The target is the ChsH2 C-terminal OB-fold domain-containing protein from bacteria.

Target sequence: MAAEKREVILKEGLWSDERSTGGEVQLLGSECLDCGEVFSAPREIGLCGYCQSKNLKSIRLSTRGKIYSYTVIMQRPPVYYQGPVPYAIGFVELPEGVRVETLFTDCNFDDLQIGLEVELVLRKLHQDEAGNDVITYMFRPAA

Starting nanobody, numbered sequentially along the chain: EVQLVESGGGLVQAGGSLRLSCVASGITLEHHLLAWYRQPPGNERDWVATIFGEFIMYADSVKGRFTVSRDNAKNTLYLQMNSLEPEDTATYYCWDFFTQIWGQGTLVTVSS

Predicted complex (target, then binder):
């Protein structure tokens, strides 16, 4: 029969995945212990963006947020993304005050609106040459 | 190893122009969802512009003044900044959605 598919990720350290133990997938972020500001996970500089403190701790970000802005795209996507046409990109604002650039999924894109509640999911970008699903985070309307 | 390296920052008078470059290695920029962000002194990193294929979008604060382009042969993303204002002073970063990698940043200072 068919070979077993595997999921692979492009970069580790972007989210925690506790689904195997009954938990959830959460993006990782940073909190400044000196000023309290929260930042999204991809921090290559070990300094707070507001106060330049080095006192950052890793945190798990909320799984739900609201659409801050979006665009529905009717052109065919580049080959590295094997999603549908139309598709949508935009920003989700999380309760922690961070904005996350993302693709939107699992929806009728004509129904997207600013302020719509959305939730984090892991979804396929494309299948690599070995047949693995290359996975990243996306957001979908909350049930 | 994926790397993004920004360059082209510097000191410029208000009303002036600069072009920033982001050279990539380890990925083919043409196929990636890419963005420019900036971090003003003492503030959080703010989104500036996004390019994915031929689709481009801009933050309202830079529309009509900034232009994103990509040179696929050089695997380089550009940000052309015109009509610069002191509020544009920031460290500018390029970022890739698929790898989640940031460049090291390039400082732009706009003096009045």
């Amino acid at each position: 029969m068919a070979a077993e598919k595997r999921e692979v990720i492009l970069k580790e350290g972007l989210w925690s995945d506790e689904r195997s133990t009954g938990g959830e997938v959460q993006l990782l972020g940073s909190e400044c212990l000196d000023c309290g500001e929260v930042f999204s996970a991809p921090r290559e500089i070990g300094l707070c963006g507001y106060c330049q403190s080095k006192n950052l701790k890793s945190i798990r970000l909320s799984t739900r947020g609201k659409i801050y802005s979006y665009t529905v795209i009717m052109q065919r996507p580049p080959v590295y993304y094997q999603g549908p046409v139309p598709y949508a990109i935009g920003f989700v604002e999380l309760p922690e005050g961070v904005r996350v650039e993302t693709l939107f999924t699992d929806c009728n894109f004509d129904d997207l609106q600013i302020g719509l509640e959305v939730e984090l999911v892991l979804r396929k970008l494309h299948q690599d040459e070995a047949g693995n699903d290359v996975i990243t985070y996306m957001f979908r309307p909350a049930a | 190893e994926v790397q993004l390296v920004e360059s082209g920052g510097g000191l410029v008078q208000a009303g002036g122009s600069l072009r920033l470059s982001c050279v990539a290695s380890g990925i083919t920029l043409e196929h990636h969802l890419l963005a420019w962000y900036r971090q003003p002194p003492g503030n959080e990193r703010d989104w500036v512009a996004t390019i994915f294929g031929e689709f481009i979008m801009y933050a309202d604060s830079v529309k009509g003044r900034f232009t994103v382009s990509r040179d696929n042969a050089k695997n380089t993303l550009y940000l052309q900044m015109n009509s610069l204002e002191p509020e544009d002073t920031a460290t500018y970063y390029c970022w890739d959605f698929f790898t989640q990698i940031w460049g090291q940043g390039t400082l732009v200072t706009v003096s009045s």

All structures and binding effects described here are computed, not measured.

Introducing L29I into the binder's CDR1 is predicted to leave binding about the same. Neither leucine nor its isomer makes lasting contact with the target, so the starting sequence is kept.

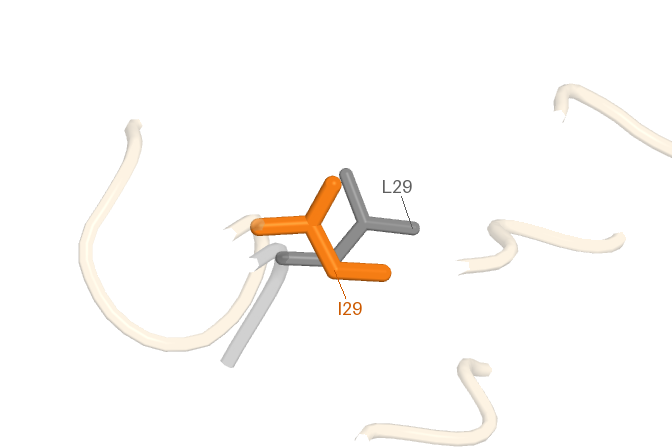
L29I, with no target residue near enough to draw; close-ups show old side chains in gray, new ones in orange and target residues in blue. In every panel, a dashed line is a polar contact in that particular model; only those that persist from model to model count as bonds in the text.

In a word, the prediction for L29V in CDR1 with T99S in CDR3 is better. Position 29 still lies off the interface. T99 only grazes target L10 and K11, whereas the smaller serine settles against L10. Contact with target I89 also passes from binder M57 to L33 and F52. Neither swap can be credited alone, and both are carried forward.

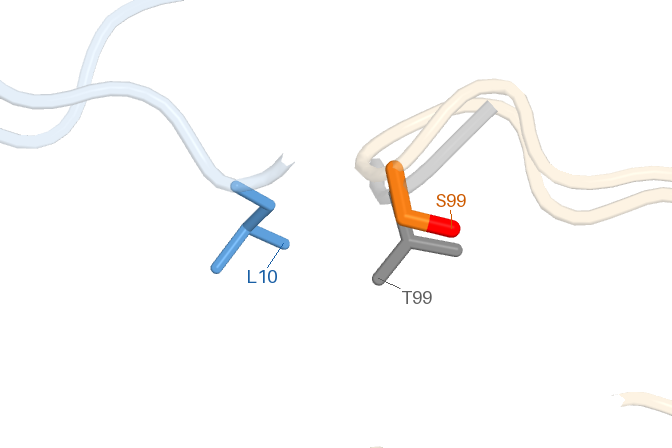
T99S beside target L10.

The expected effect of F55G, in CDR2, on affinity is beneficial. The phenylalanine rests on target T71, I73 and I89, while glycine merely brushes I73. Elsewhere, binder L33 loses contacts, but framework E44 meets target F39, forms a salt bridge with R43 and makes a backbone hydrogen bond with G49. Removing the ring may let the nanobody seat differently, or glycine may suit the loop's shape. This variant becomes the best design so far.

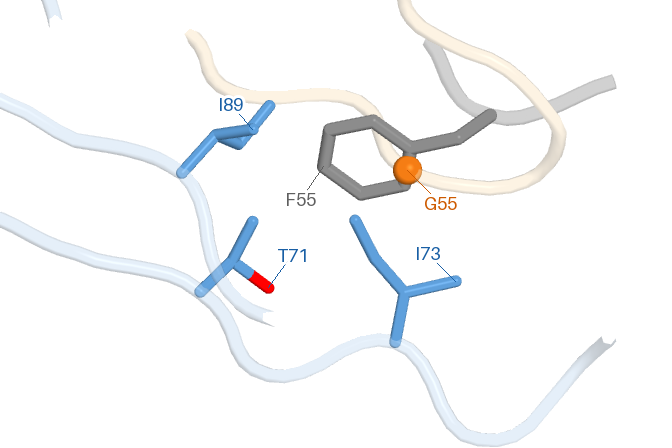
F55G with target T71, I73 and I89.

Introducing T50N in CDR2 and Q100Y in CDR3 is predicted to raise binding. Asparagine preserves the threonine's hydrogen bond to target E101. Tyrosine keeps the glutamine's contacts with target K11 and L14 and also reaches A41, plausibly because a ring covers more nonpolar surface. Their contributions cannot be separated, and both swaps join the best design so far.

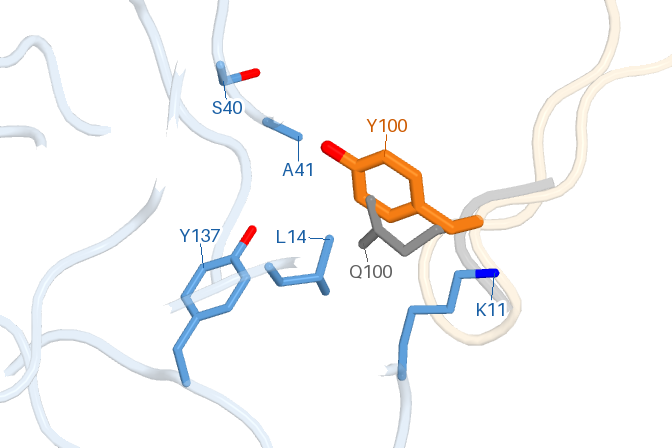
Q100Y among target K11, L14, S40, A41 and Y137.

For N50D with the CDR3 swap F97L, the computed verdict is far worse. Aspartate replaces the hydrogen bond to target E101 with a negative charge beside that glutamate, which probably repels it. F97 lies against target E101, T102 and Y137, but leucine only skims L10, I89 and L103 as the binder shifts position. The variant is discarded.

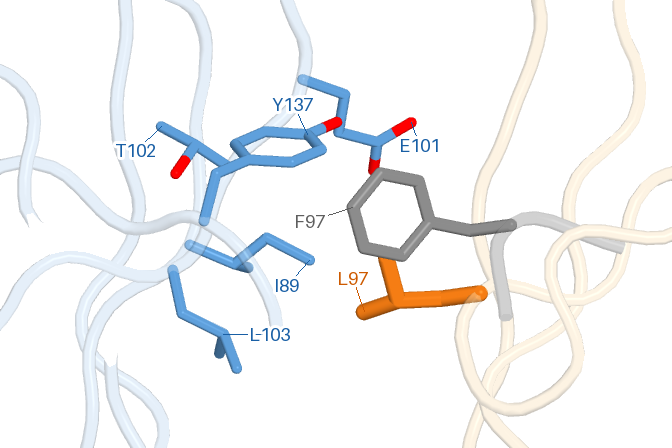
F97L with target I89, E101, T102, L103 and Y137.

The expected effect of G55L with F97L is strongly detrimental. No reliable binding arrangement emerges, so the new contacts cannot be described. The pair adds bulk near target I73 and removes the ring beside Y137, and it is not kept.

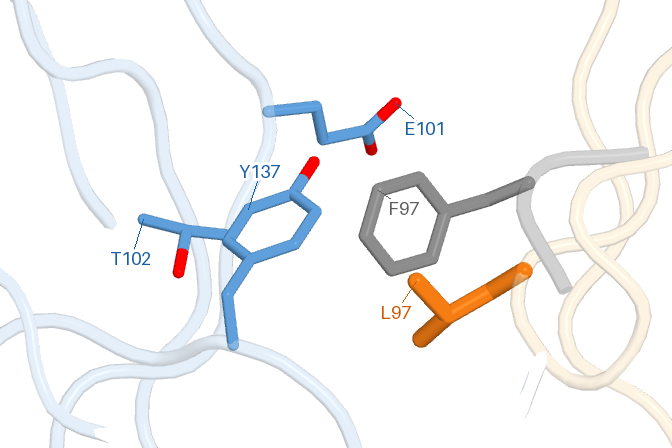
F97L with target E101, T102 and Y137.

Introducing F97T is predicted to lower binding. Threonine touches target E101 and hydrogen bonds to it, but gives up T102 and Y137. The polar gain apparently does not repay the loss of a large hydrophobic side chain, and F97 stays.

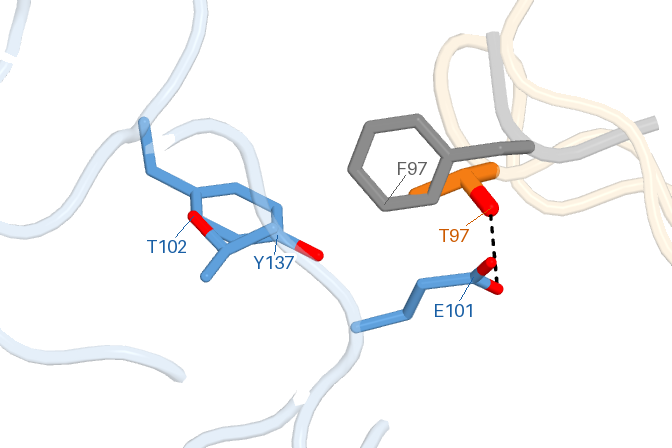
F97T near target E101, T102 and Y137.

The prediction for F97L alone is neutral. Leucine retains only the contact with target E101, so the contacts do not explain why it fares better than threonine, though greater size and hydrophobicity may help. This result points to N50D and G55L as the likely liabilities in the earlier pairs, either alone or in combination with L97. The best design so far is unchanged.

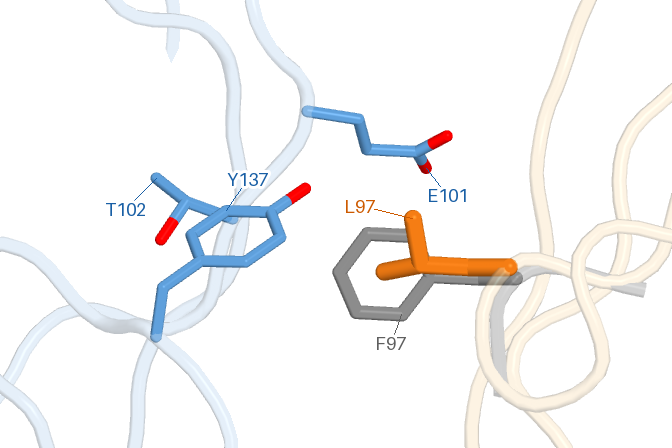
F97L beside target E101, T102 and Y137.

The computed effect of N50F with G55F is severely detrimental, and the complex cannot be modelled with confidence. Phenylalanine at 50 cannot donate a side-chain hydrogen bond to target E101, and the ring at 55 reverses an earlier favorable swap. Because the starting design accommodates F55, its return alone may not explain the outcome. Neither swap is retained.

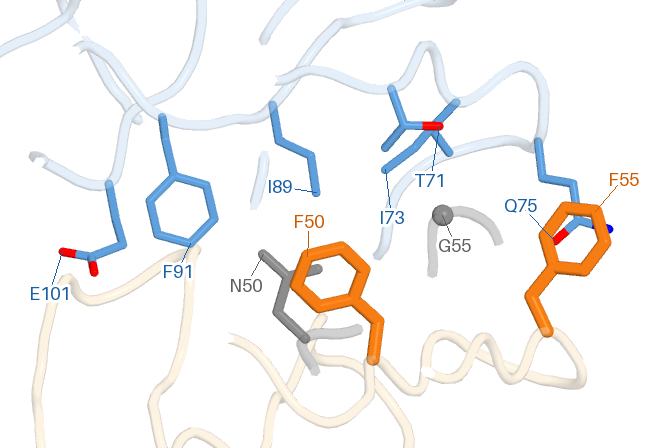
N50F and G55F with target T71, I73, Q75, I89, F91 and E101.

Introducing G55P is expected to lower binding sharply. The variant has no dependable placement on the target. Proline restricts the backbone where glycine leaves it free, and may distort the CDR2 turn near target I73. Glycine is kept.

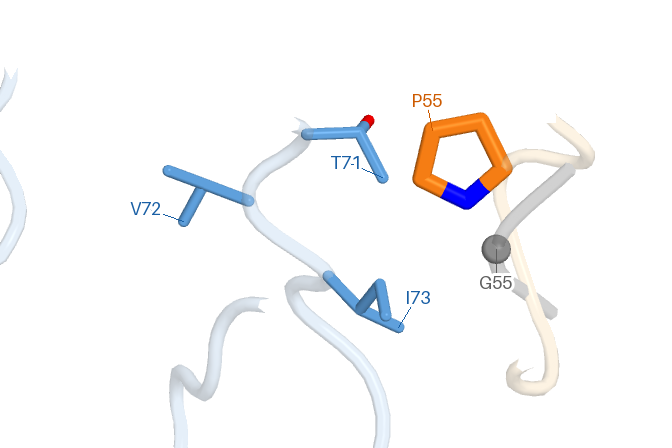
G55P overlaid on the earlier design's pose, with target T71, V72 and I73.

In a word, F97Y with Y100F is predicted to be worse. Y97 meets the same target residues as F97, while F100 keeps target K11 and L14 and trades A41 for P42. In effect, a hydroxyl moves from one CDR3 ring to the other. These modest contact changes do not explain the decline, and the pair is dropped.

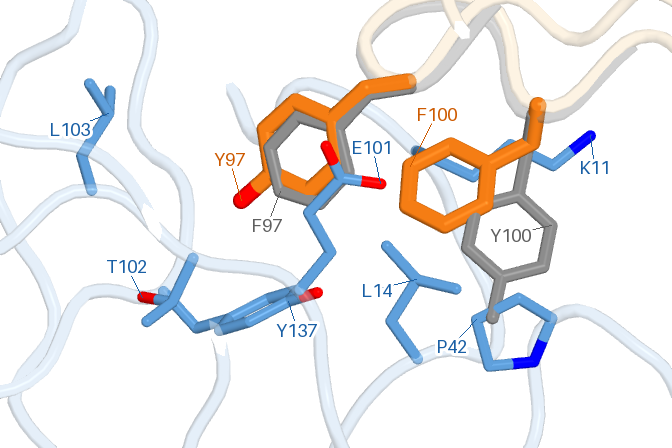
Y100F and F97Y with target K11, L14, P42, E101, T102, L103 and Y137.

The expected effect of H32M in CDR1 with E54Y in CDR2 is strongly detrimental. In the best design so far, H32 leans on target Y80 and E54 on target Q75, both in loops. The variant yields no trustworthy complex, leaving it unclear whether the lost histidine or the bulky tyrosine matters more. Both original residues remain.

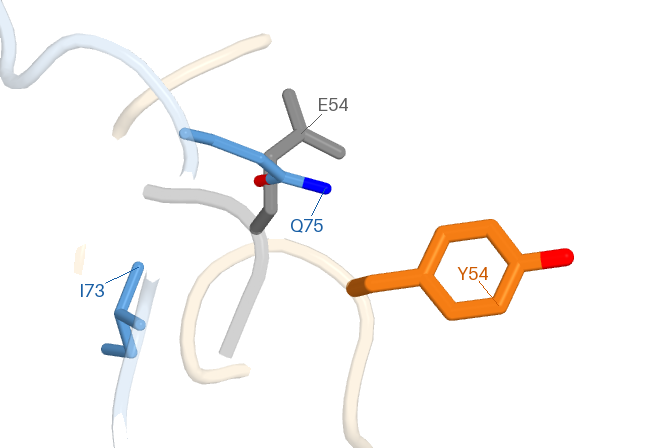
E54Y with target I73 and Q75.

Introducing F52M in CDR2 with F97V is predicted to weaken binding greatly. F52 fills a hydrophobic patch formed by target P78, Y81, Y87, I89 and L103, and methionine loses P78 and Y81. Valine at 97 touches only target E101, while binder H31 and H32 let go of target V79 and Y80. Losing both rings seems to loosen the hold on that target loop, though neither swap is isolated. The variant is set aside.

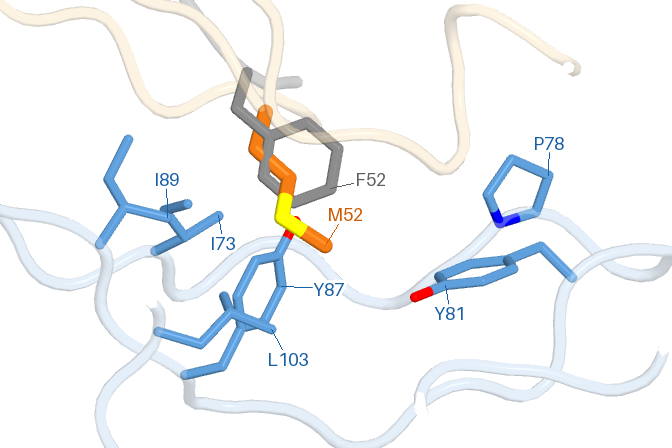
F52M among target I73, P78, Y81, Y87, I89 and L103.

For E54D with F97Y, the prediction is far worse. Aspartate still touches target Q75. Tyrosine keeps the phenylalanine's contacts, adds target L103 and T136, and hydrogen bonds to the backbone of Y137, so the contacts offer no clear explanation. Both Y97 variants fare poorly, which may reflect a cost of burying the hydroxyl, but each carries another swap. This pair is not adopted.

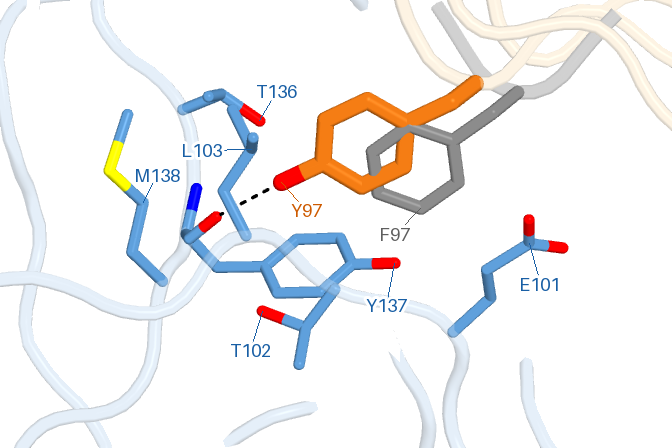
F97Y with target E101, T102, L103, T136, Y137 and M138.

The computed effect of G55R on affinity is highly detrimental, with no reliable complex to inspect. A long, charged side chain probably suits neither the turn nor the surface around target I73. Since the chemically unrelated proline also fares badly, this design may depend on glycine's small size or backbone freedom. G55 stays.

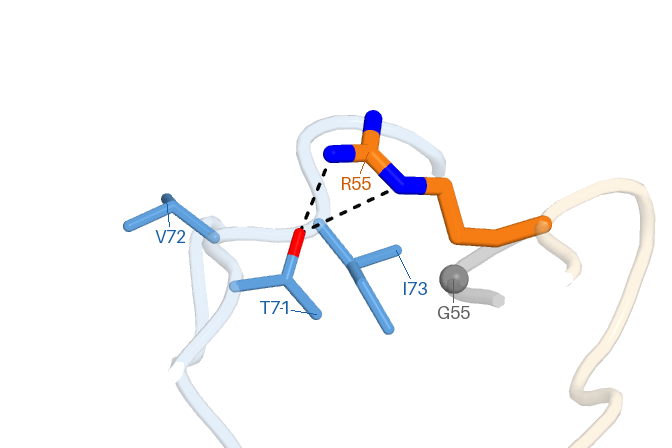
G55R with target T71, V72 and I73.

Introducing E54G with F97L is predicted to leave binding essentially intact. Glycine gives up the glutamate's firmer contact with target Q75 and only lightly touches I73, Q75 and Y87. Leucine again rests on target E101 alone. Because F97L is neutral by itself, the E54 side chain appears dispensable here. Neither swap is carried forward.

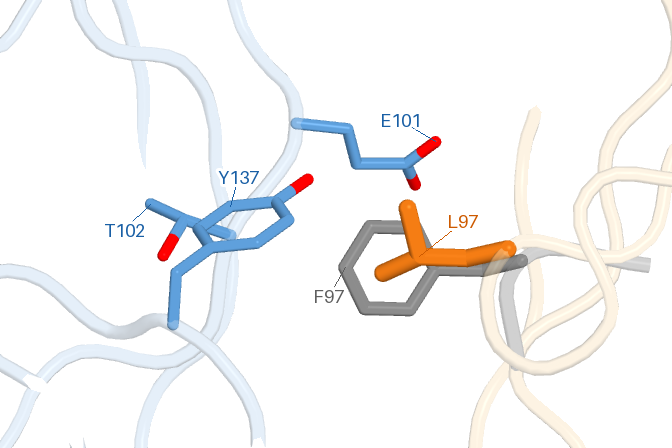
F97L next to target E101, T102 and Y137.

The best design overall carries L29V, T50N, F55G, T99S and Q100Y. It is predicted to bind far better than the starting nanobody, with a confidently modelled interface.

Final sequence: EVQLVESGGGLVQAGGSLRLSCVASGITVEHHLLAWYRQPPGNERDWVANIFGEGIMYADSVKGRFTVSRDNAKNTLYLQMNSLEPEDTATYYCWDFFSYIWGQGTLVTVSS

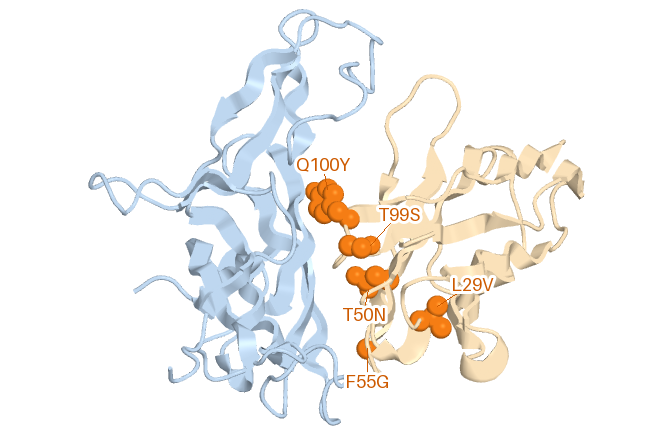
The final complex, with the target in pale blue, the binder in pale orange and side chains that differ from the start as orange spheres.

Against this target, the predictions favor a largely hydrophobic binding face with a few well-placed polar groups. Its main supports are binder F52 in the patch around target P78, Y81 and Y87, F98 against target L10, Y80 and L125, and Y100 against target K11, L14 and A41. Binder W47 and M57 cover the strands at target F91 and I89, and E44 pairs with target R43, although these positions and F98 are never varied. Position 97 is best served by phenylalanine or leucine, position 50 by a neutral hydrogen-bond donor for target E101, and position 55 by glycine. Position 29 lies outside the interface, and position 54 tolerates glycine alongside L97.

The predictions argue against a negative charge facing target E101, proline or a large side chain at 55, and threonine at 97. Less certainly, because the evidence comes from paired swaps, they disfavor tyrosine at 97, a ring at 50 and replacing F52 or H32. Added contacts alone do not signal better predicted binding.